Biochemist: The target is the lasso peptide biosynthesis PqqD family chaperone from Actinomycetes: MSVSLAAHVTVVDTDGDAMVLLDERTGKYRQLNPTGALVLRLLLRGATAEDAAAALAERYPQAGAGAGEDVARLLGALRQAGLLRH

The starting antibody Fv, numbered sequentially along each chain, is: VH: EVQLVESGGDLVKPGGSLKLSCAASGFTFSKYEMSWVRQTPDKRLEWVATINQGGDVKYYPDTVKGRFTISRDNAKNTLYLQMSSLKSEDTAMYYCTRDRIPSRDYETKETYWGQGTSVTVSS VL: NIMMTQSPSSLAVSAGEKVTMNCKSSQSLLFSKYKTNFLAWYQQKPGQSPKLLIYWDSKRASGVPDRFTGSGSGTDFTLTISSVQTEDLAVYYCHQDYFIPPWTFGGGTKLEIK

Predicted structure:
Amino acid sequence: MSVSLAAHVTVVDTDGDAMVLLDERTGKYRQLNPTGALVLRLLLRGATAEDAAAALAERYPQAGAGAGEDVARLLGALRQAGLLRH
Amino acid sequence: EVQLVESGGDLVKPGGSLKLSCAASGFTFSKYEMSWVRQTPDKRLEWVATINQGGDVKYYPDTVKGRFTISRDNAKNTLYLQMSSLKSEDTAMYYCTRDRIPSRDYETKETYWGQGTSVTVSS
Amino acid sequence: NIMMTQSPSSLAVSAGEKVTMNCKSSQSLLFSKYKTNFLAWYQQKPGQSPKLLIYWDSKRASGVPDRFTGSGSGTDFTLTISSVQTEDLAVYYCHQDYFIPPWTFGGGTKLEIK
């Protein structure tokens, strides 16, 4: 099950570790902090949720055992905002 | 057989623009991330841009951000690099690359490179 | 940004000799889950484009002879050629594609045959 951005969403600016998503239908921006950006970049490149969580824990050790929940929460928030394709 | 053939390299003046193309064959183009990598005259390699399979996610280093745009046409199996505001530092051989498939199987990671197209930025 | 430093910048050996060259990253390239590093080695022969030799620090790409061995961990990586052949004349680059960009190359090690 792969993750992709909705057709009306593009990555506009990836300055540093952060990521900015533009919703082209509304003209609104959503910024992702470095941890969210890491997870989403990996998922968009075809990583599994499990591997994205492992990468999060590797890069940000404080996420630890909660990394899986953090990935799931990010995906849920992005889907609720209409930013991901089904 | 995977083939990547770059074209469009030229001599241009500083501040000029140039669009590079890469014709791909021998694989299902739309299934792969694609990149541009350049080799400067001192033989250093520098990653320049990456575009995901669908063309909706693009990455650039700070050295070219805002000046270069990567794009792809999956119907034509072609990768592009639009370069603007060119500087002498952009003088290089530009290679088109097929990146690994970022899938559940991280162990299958062979890359392929084209022959390159030469860009010279000089007064 | 992850800086990649290669050493030596050049070396010359006789055919049949063992060669070792080094690559150091400014931060860890390890993916602990798989016990592998996001480190690749490329070979560029004169007049040619770079060719993948080694990925995930130690896996040989298709068709690469077994005299080429990659090893290392974390931040320190080694490419070894156990018995150098004349066709191994090239510049060798290490490359990292860790989780987030920018993805960077080392400055290269030029191998010459005496």

Structural biologist: Every structure and binding outcome here is a computed prediction, not a measurement.

Biochemist: What comes of mutating VL tyrosine 34 to isoleucine and VL tryptophan 103 to phenylalanine?

Structural biologist: The variant ranks far worse. In the parent sequence, VL Tyr34 hydrogen-bonds to target Asp51, and VL Trp103 rests against target Arg45. Isoleucine lacks the hydroxyl and phenylalanine is smaller, but the variant cannot be placed reliably on the target, so its contacts are unknown.

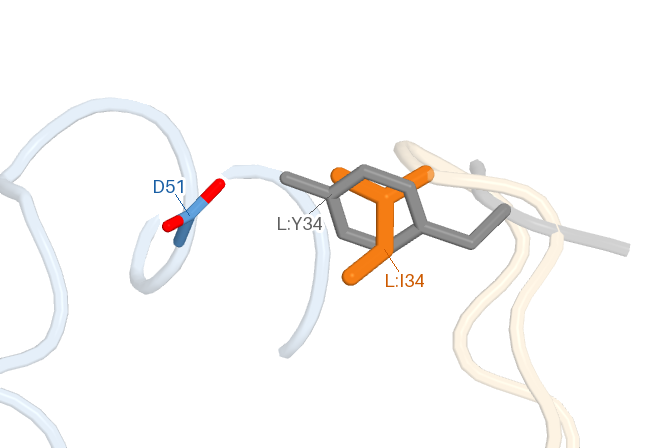
VL tyrosine 34 to isoleucine near target Asp51, with the old side chain gray, the new one orange and the target blue. In every panel, a dashed line is a polar contact in that particular model; the text follows the consensus of the predictions, so the two can differ.

Biochemist: What about VH glycine 54 to asparagine with VH tyrosine 59 to glutamate?

Structural biologist: That pair is predicted to be helpful and is carried forward. VH Tyr59 leans on target Arg41, whereas glutamate forms a salt bridge with it, a plausible source of the gain. VH Asn54 just grazes target Ser4, and VH Asn52 gains a hydrogen bond to the backbone of target Leu44.

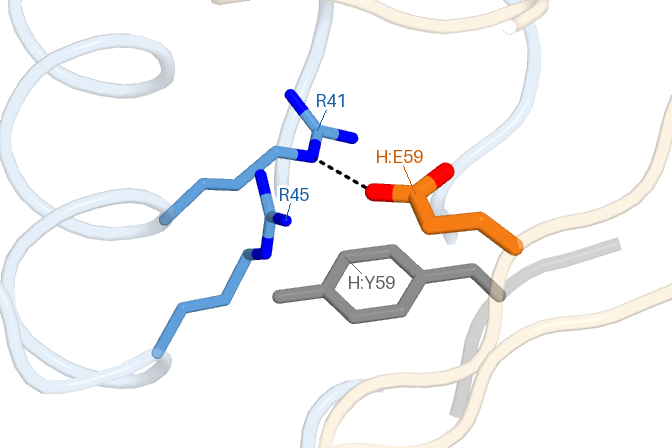
VH tyrosine 59 to glutamate, with target Arg41 and Arg45.

Biochemist: And VH tyrosine 106 to valine plus VL serine 32 to tyrosine?

Structural biologist: It ranks far worse, with no dependable binding orientation. VH Tyr106 has no consistent target contact, but VL Ser32 hydrogen-bonds to target Glu58 through both backbone and side chain. A bulky ring may disrupt that arrangement, though either mutation could be responsible.

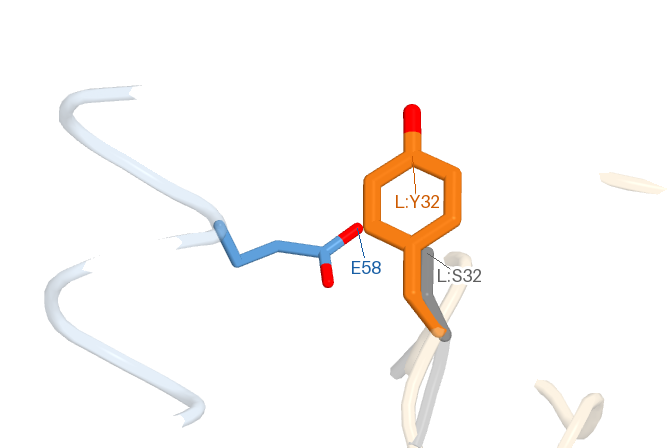
VL serine 32 to tyrosine near target Glu58, with the variant superimposed on the parent's pose.

Biochemist: How do VH serine 103 to glycine and VL tyrosine 34 to tryptophan fare?

Structural biologist: Together they are predicted to be harmful. Both original residues hydrogen-bond to target Asp51, and VH Ser103 also contacts target Ala47. Glycine hardly reaches Asp51, while tryptophan lies against it without a hydrogen bond. Depriving that carboxylate of both partners may be the cost.

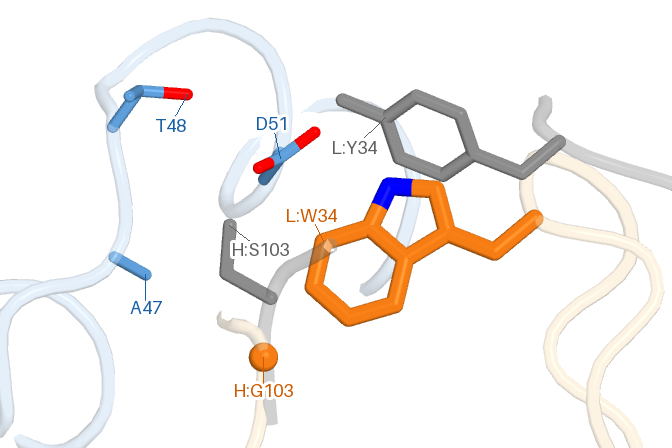
VH serine 103 to glycine and VL tyrosine 34 to tryptophan, with target Ala47, Thr48 and Asp51.

Biochemist: What does VH isoleucine 101 to tryptophan do?

Structural biologist: It ranks better and joins the parent sequence. In CDR-H3, isoleucine contacts only target Gly46, while tryptophan spreads across target Leu42, Arg45 and Ala47. The broad indole probably buries more nonpolar surface, and aromatic rings sit well against arginine.

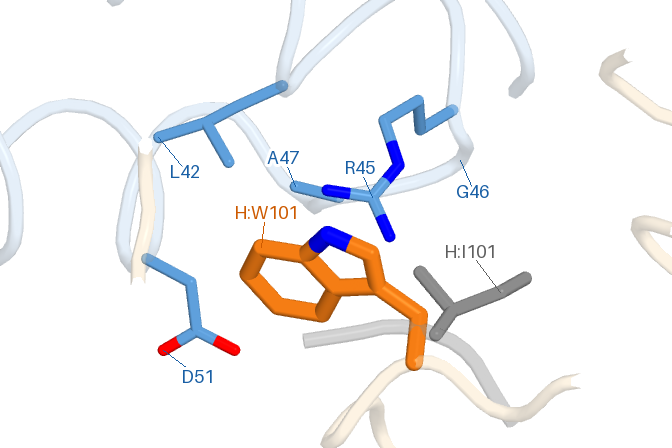
VH isoleucine 101 to tryptophan, with target Leu42, Arg45, Gly46, Ala47 and Asp51.

Biochemist: What about VH arginine 104 to histidine with VL tryptophan 103 to tyrosine?

Structural biologist: The pair is predicted to be harmless, but is not kept. VH residue 104 only skims the target either way. VL Tyr103 hydrogen-bonds to target Arg45 instead of resting on it, while the salt bridge from VH Glu59 to target Arg41 disappears. Gains and losses may cancel.

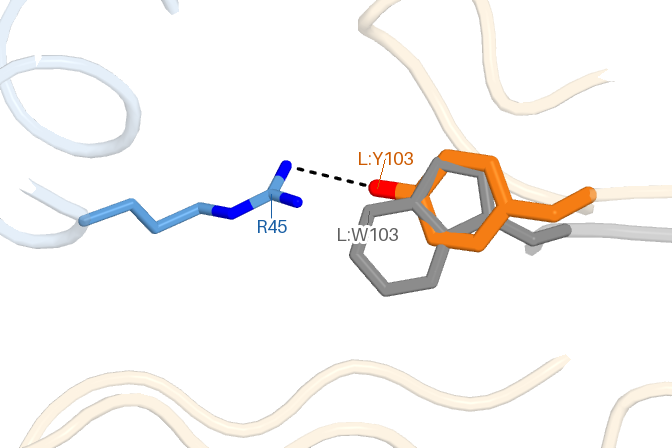
VL tryptophan 103 to tyrosine beside target Arg45.

Biochemist: And VH valine 57 to leucine together with VL isoleucine 100 to leucine?

Structural biologist: This variant ranks far better and becomes the parent sequence. VH Val57 meets only target Leu44, but the longer leucine also reaches Val11, Arg41 and Arg45. VL Leu100 retains target Leu38 and adds Arg41, and the backbone of VL Phe99 gains a hydrogen bond to target Arg45. A closer fit is the likely reason, though the credit cannot be divided between the mutations.

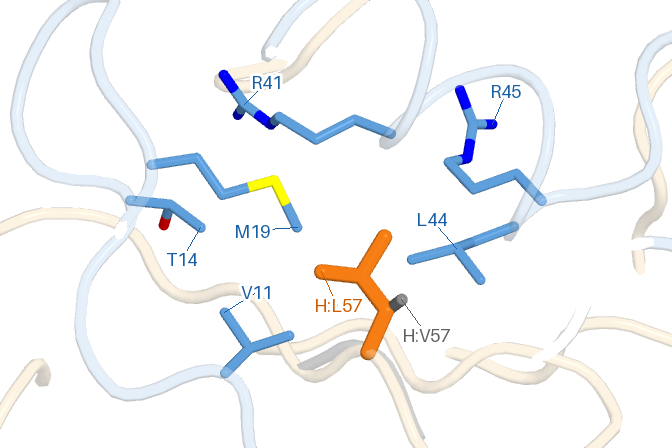
VH valine 57 to leucine among target Val11, Thr14, Met19, Arg41, Leu44 and Arg45.

Biochemist: How does VH asparagine 54 to threonine compare?

Structural biologist: It ranks about the same, so asparagine stays. Either side chain merely brushes target Ser4, suggesting that this position contributes little.

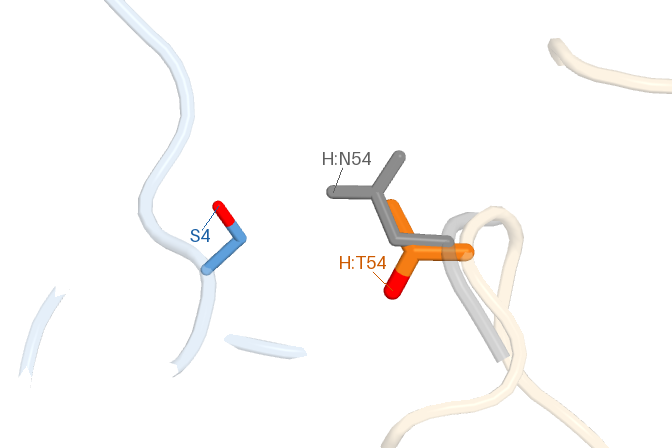
VH asparagine 54 to threonine near target Ser4.

Biochemist: What happens with VH asparagine 52 to tryptophan and VL serine 32 to tyrosine?

Structural biologist: They are predicted to be very harmful together. VH Trp52 contacts target Arg41 and Leu44 but gives up the hydrogen bond to the Leu44 backbone, and VL Tyr32 loses hold of target Glu58. The binder shifts, and VH Leu57 parts from target Leu44. Small polar residues may suit these sites better, although neither mutation appears alone.

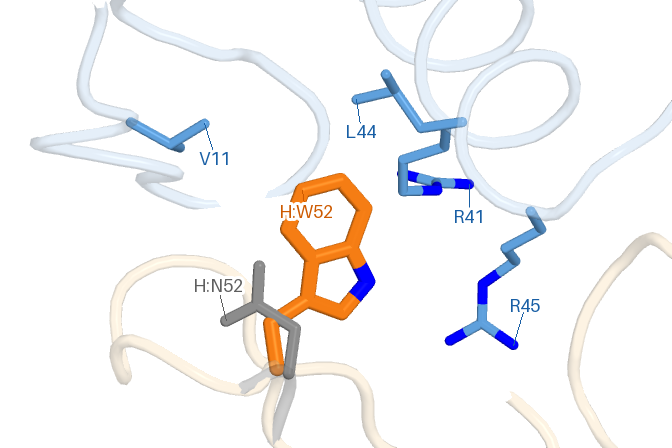
VH asparagine 52 to tryptophan near target Val11, Arg41, Leu44 and Arg45, with the parent superimposed on the new pose.

Biochemist: And VL leucine 30 to isoleucine with VL tyrosine 34 to tryptophan?

Structural biologist: That combination is predicted to be harmless, and the parent sequence stands. VL residue 30 remains at the fringe of target Glu58. VL Trp34 loses the hydrogen bond and most contact with target Asp51, but VH Trp101 now hydrogen-bonds to that aspartate, which may compensate.

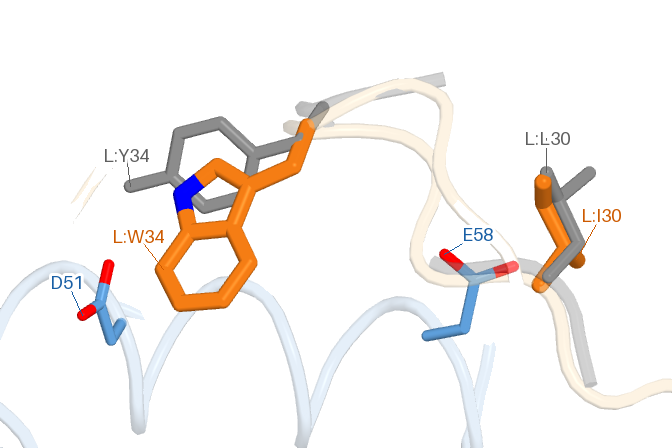
VL tyrosine 34 to tryptophan and leucine 30 to isoleucine, with target Asp51 and Glu58.

Biochemist: What about VH glutamate 59 to tyrosine plus VL leucine 100 to lysine?

Structural biologist: It ranks far worse. VH Tyr59 lies against target Arg41 and Arg45, with no salt bridge. VL Lys100 pairs with target Asp17, but abandons Leu38 and Arg41 and brings its positive charge near target Arg59, where repulsion is likely. VL Phe99 also loses its backbone hydrogen bond to target Arg45.

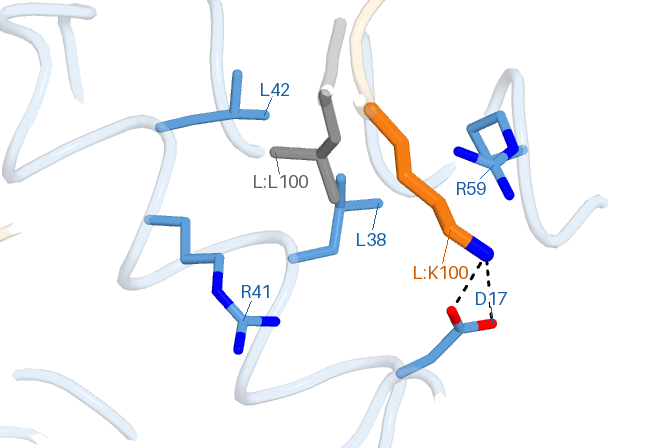
VL leucine 100 to lysine, with target Asp17, Leu38, Arg41, Leu42 and Arg59.

Biochemist: And VH glutamate 59 to tyrosine by itself?

Structural biologist: It is predicted to be harmful, though less so. Tyrosine still touches target Arg41 but cannot balance its charge, which supports a role for the salt bridge. The comparison also suggests that VL Lys100 adds its own penalty in the previous variant.

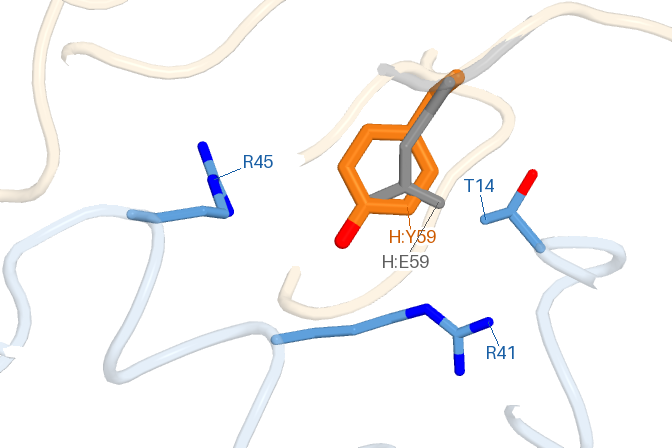
VH glutamate 59 to tyrosine, with target Thr14, Arg41 and Arg45.

Biochemist: How do VH serine 103 to proline and VL leucine 100 to tyrosine fare?

Structural biologist: The variant ranks about level with the parent sequence and is not adopted. VH Ser103 now has only a glancing contact with target Asp51, so proline forfeits little. VL Tyr100 exchanges target Leu38 and Arg41 for contact and a hydrogen bond with Arg59. VH Glu59 gains a hydrogen bond to target Thr14 while VL Phe99 loses its bond to target Arg45, apparently an even trade.

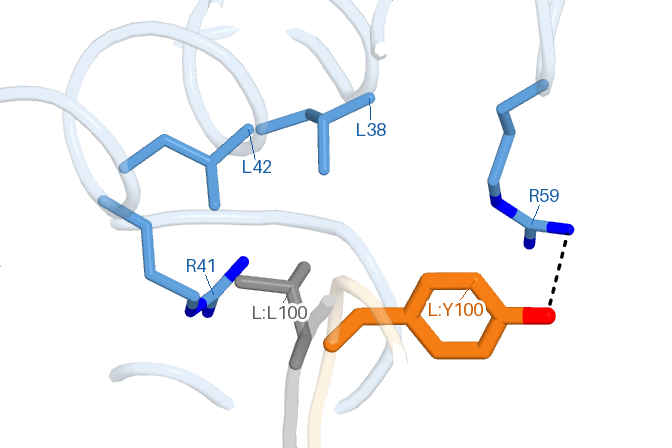
VL leucine 100 to tyrosine, with target Leu38, Arg41, Leu42 and Arg59.

Biochemist: What comes of VH leucine 57 to threonine with VH tryptophan 101 to isoleucine?

Structural biologist: That ranks far worse. VH Thr57 scarcely reaches target Val11 and Leu44, and VH Ile101 only skims target Arg45 and Gly46. Both smaller side chains withdraw from the surface around Arg45, consistent with nonpolar bulk mattering there.

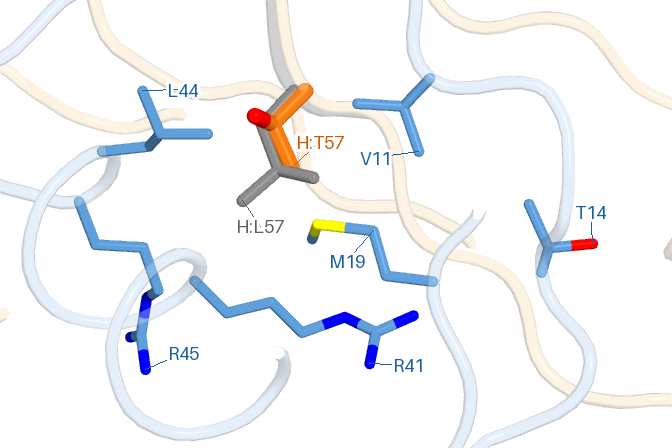
VH leucine 57 to threonine among target Val11, Thr14, Met19, Arg41, Leu44 and Arg45.

Biochemist: And VL phenylalanine 31 to serine with VL tyrosine 34 to phenylalanine?

Structural biologist: The pair is predicted to be very harmful. VL Ser31 loses the ring's contact with target Ala54 and just grazes Glu58. VL Phe34 stays against target Asp51 but cannot hydrogen-bond to it, and VL Phe99 leaves target Glu58 and Arg59. New contacts, including a salt bridge from VL Lys33 to target Glu50, seem insufficient to compensate.

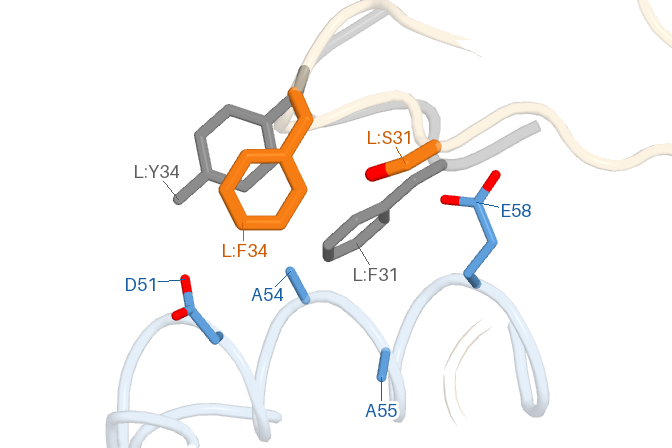
VL phenylalanine 31 to serine and tyrosine 34 to phenylalanine, with target Asp51, Ala54, Ala55 and Glu58.

Biochemist: Which design ranks best overall?

Structural biologist: The one carrying VH Asn54, Leu57, Glu59 and Trp101 with VL Leu100. It ranks far better than the start and has a confidently predicted interface: VH: EVQLVESGGDLVKPGGSLKLSCAASGFTFSKYEMSWVRQTPDKRLEWVATINQNGDLKEYPDTVKGRFTISRDNAKNTLYLQMSSLKSEDTAMYYCTRDRWPSRDYETKETYWGQGTSVTVSS VL: NIMMTQSPSSLAVSAGEKVTMNCKSSQSLLFSKYKTNFLAWYQQKPGQSPKLLIYWDSKRASGVPDRFTGSGSGTDFTLTISSVQTEDLAVYYCHQDYFLPPWTFGGGTKLEIK

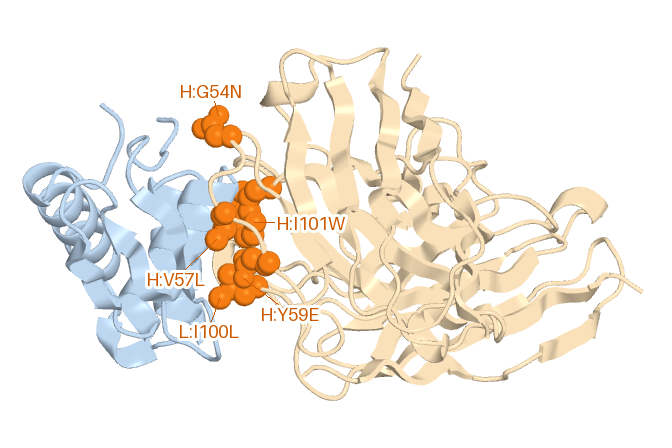
The final complex, with the target pale blue, the binder pale orange and side chains that differ from the start as orange spheres.

Biochemist: So what does this target want from a binder?

Structural biologist: The predictions favor covering the target helix from Leu38 to Arg45 with nonpolar side chains while pairing its arginines with acids. That means tryptophan at VH 101, leucines at VH 57 and VL 100, and VH Glu59 and Glu33 facing target Arg41 and Arg45 respectively. Of these, only VH Trp101 and Glu59 are supported by single mutations.

Along the target's next helix, the predictions favor VL Phe31 against Ala54, and hydrogen-bond donors, VL Ser32 and Tyr34, for Glu58 and Asp51. That evidence comes from paired mutations, and another donor may stand in at Asp51.

They argue against lysine at VL 100, shrinking VH 57 and 101 together, and putting large aromatic rings in place of the small hydrogen-bonding VH Asn52 and VL Ser32.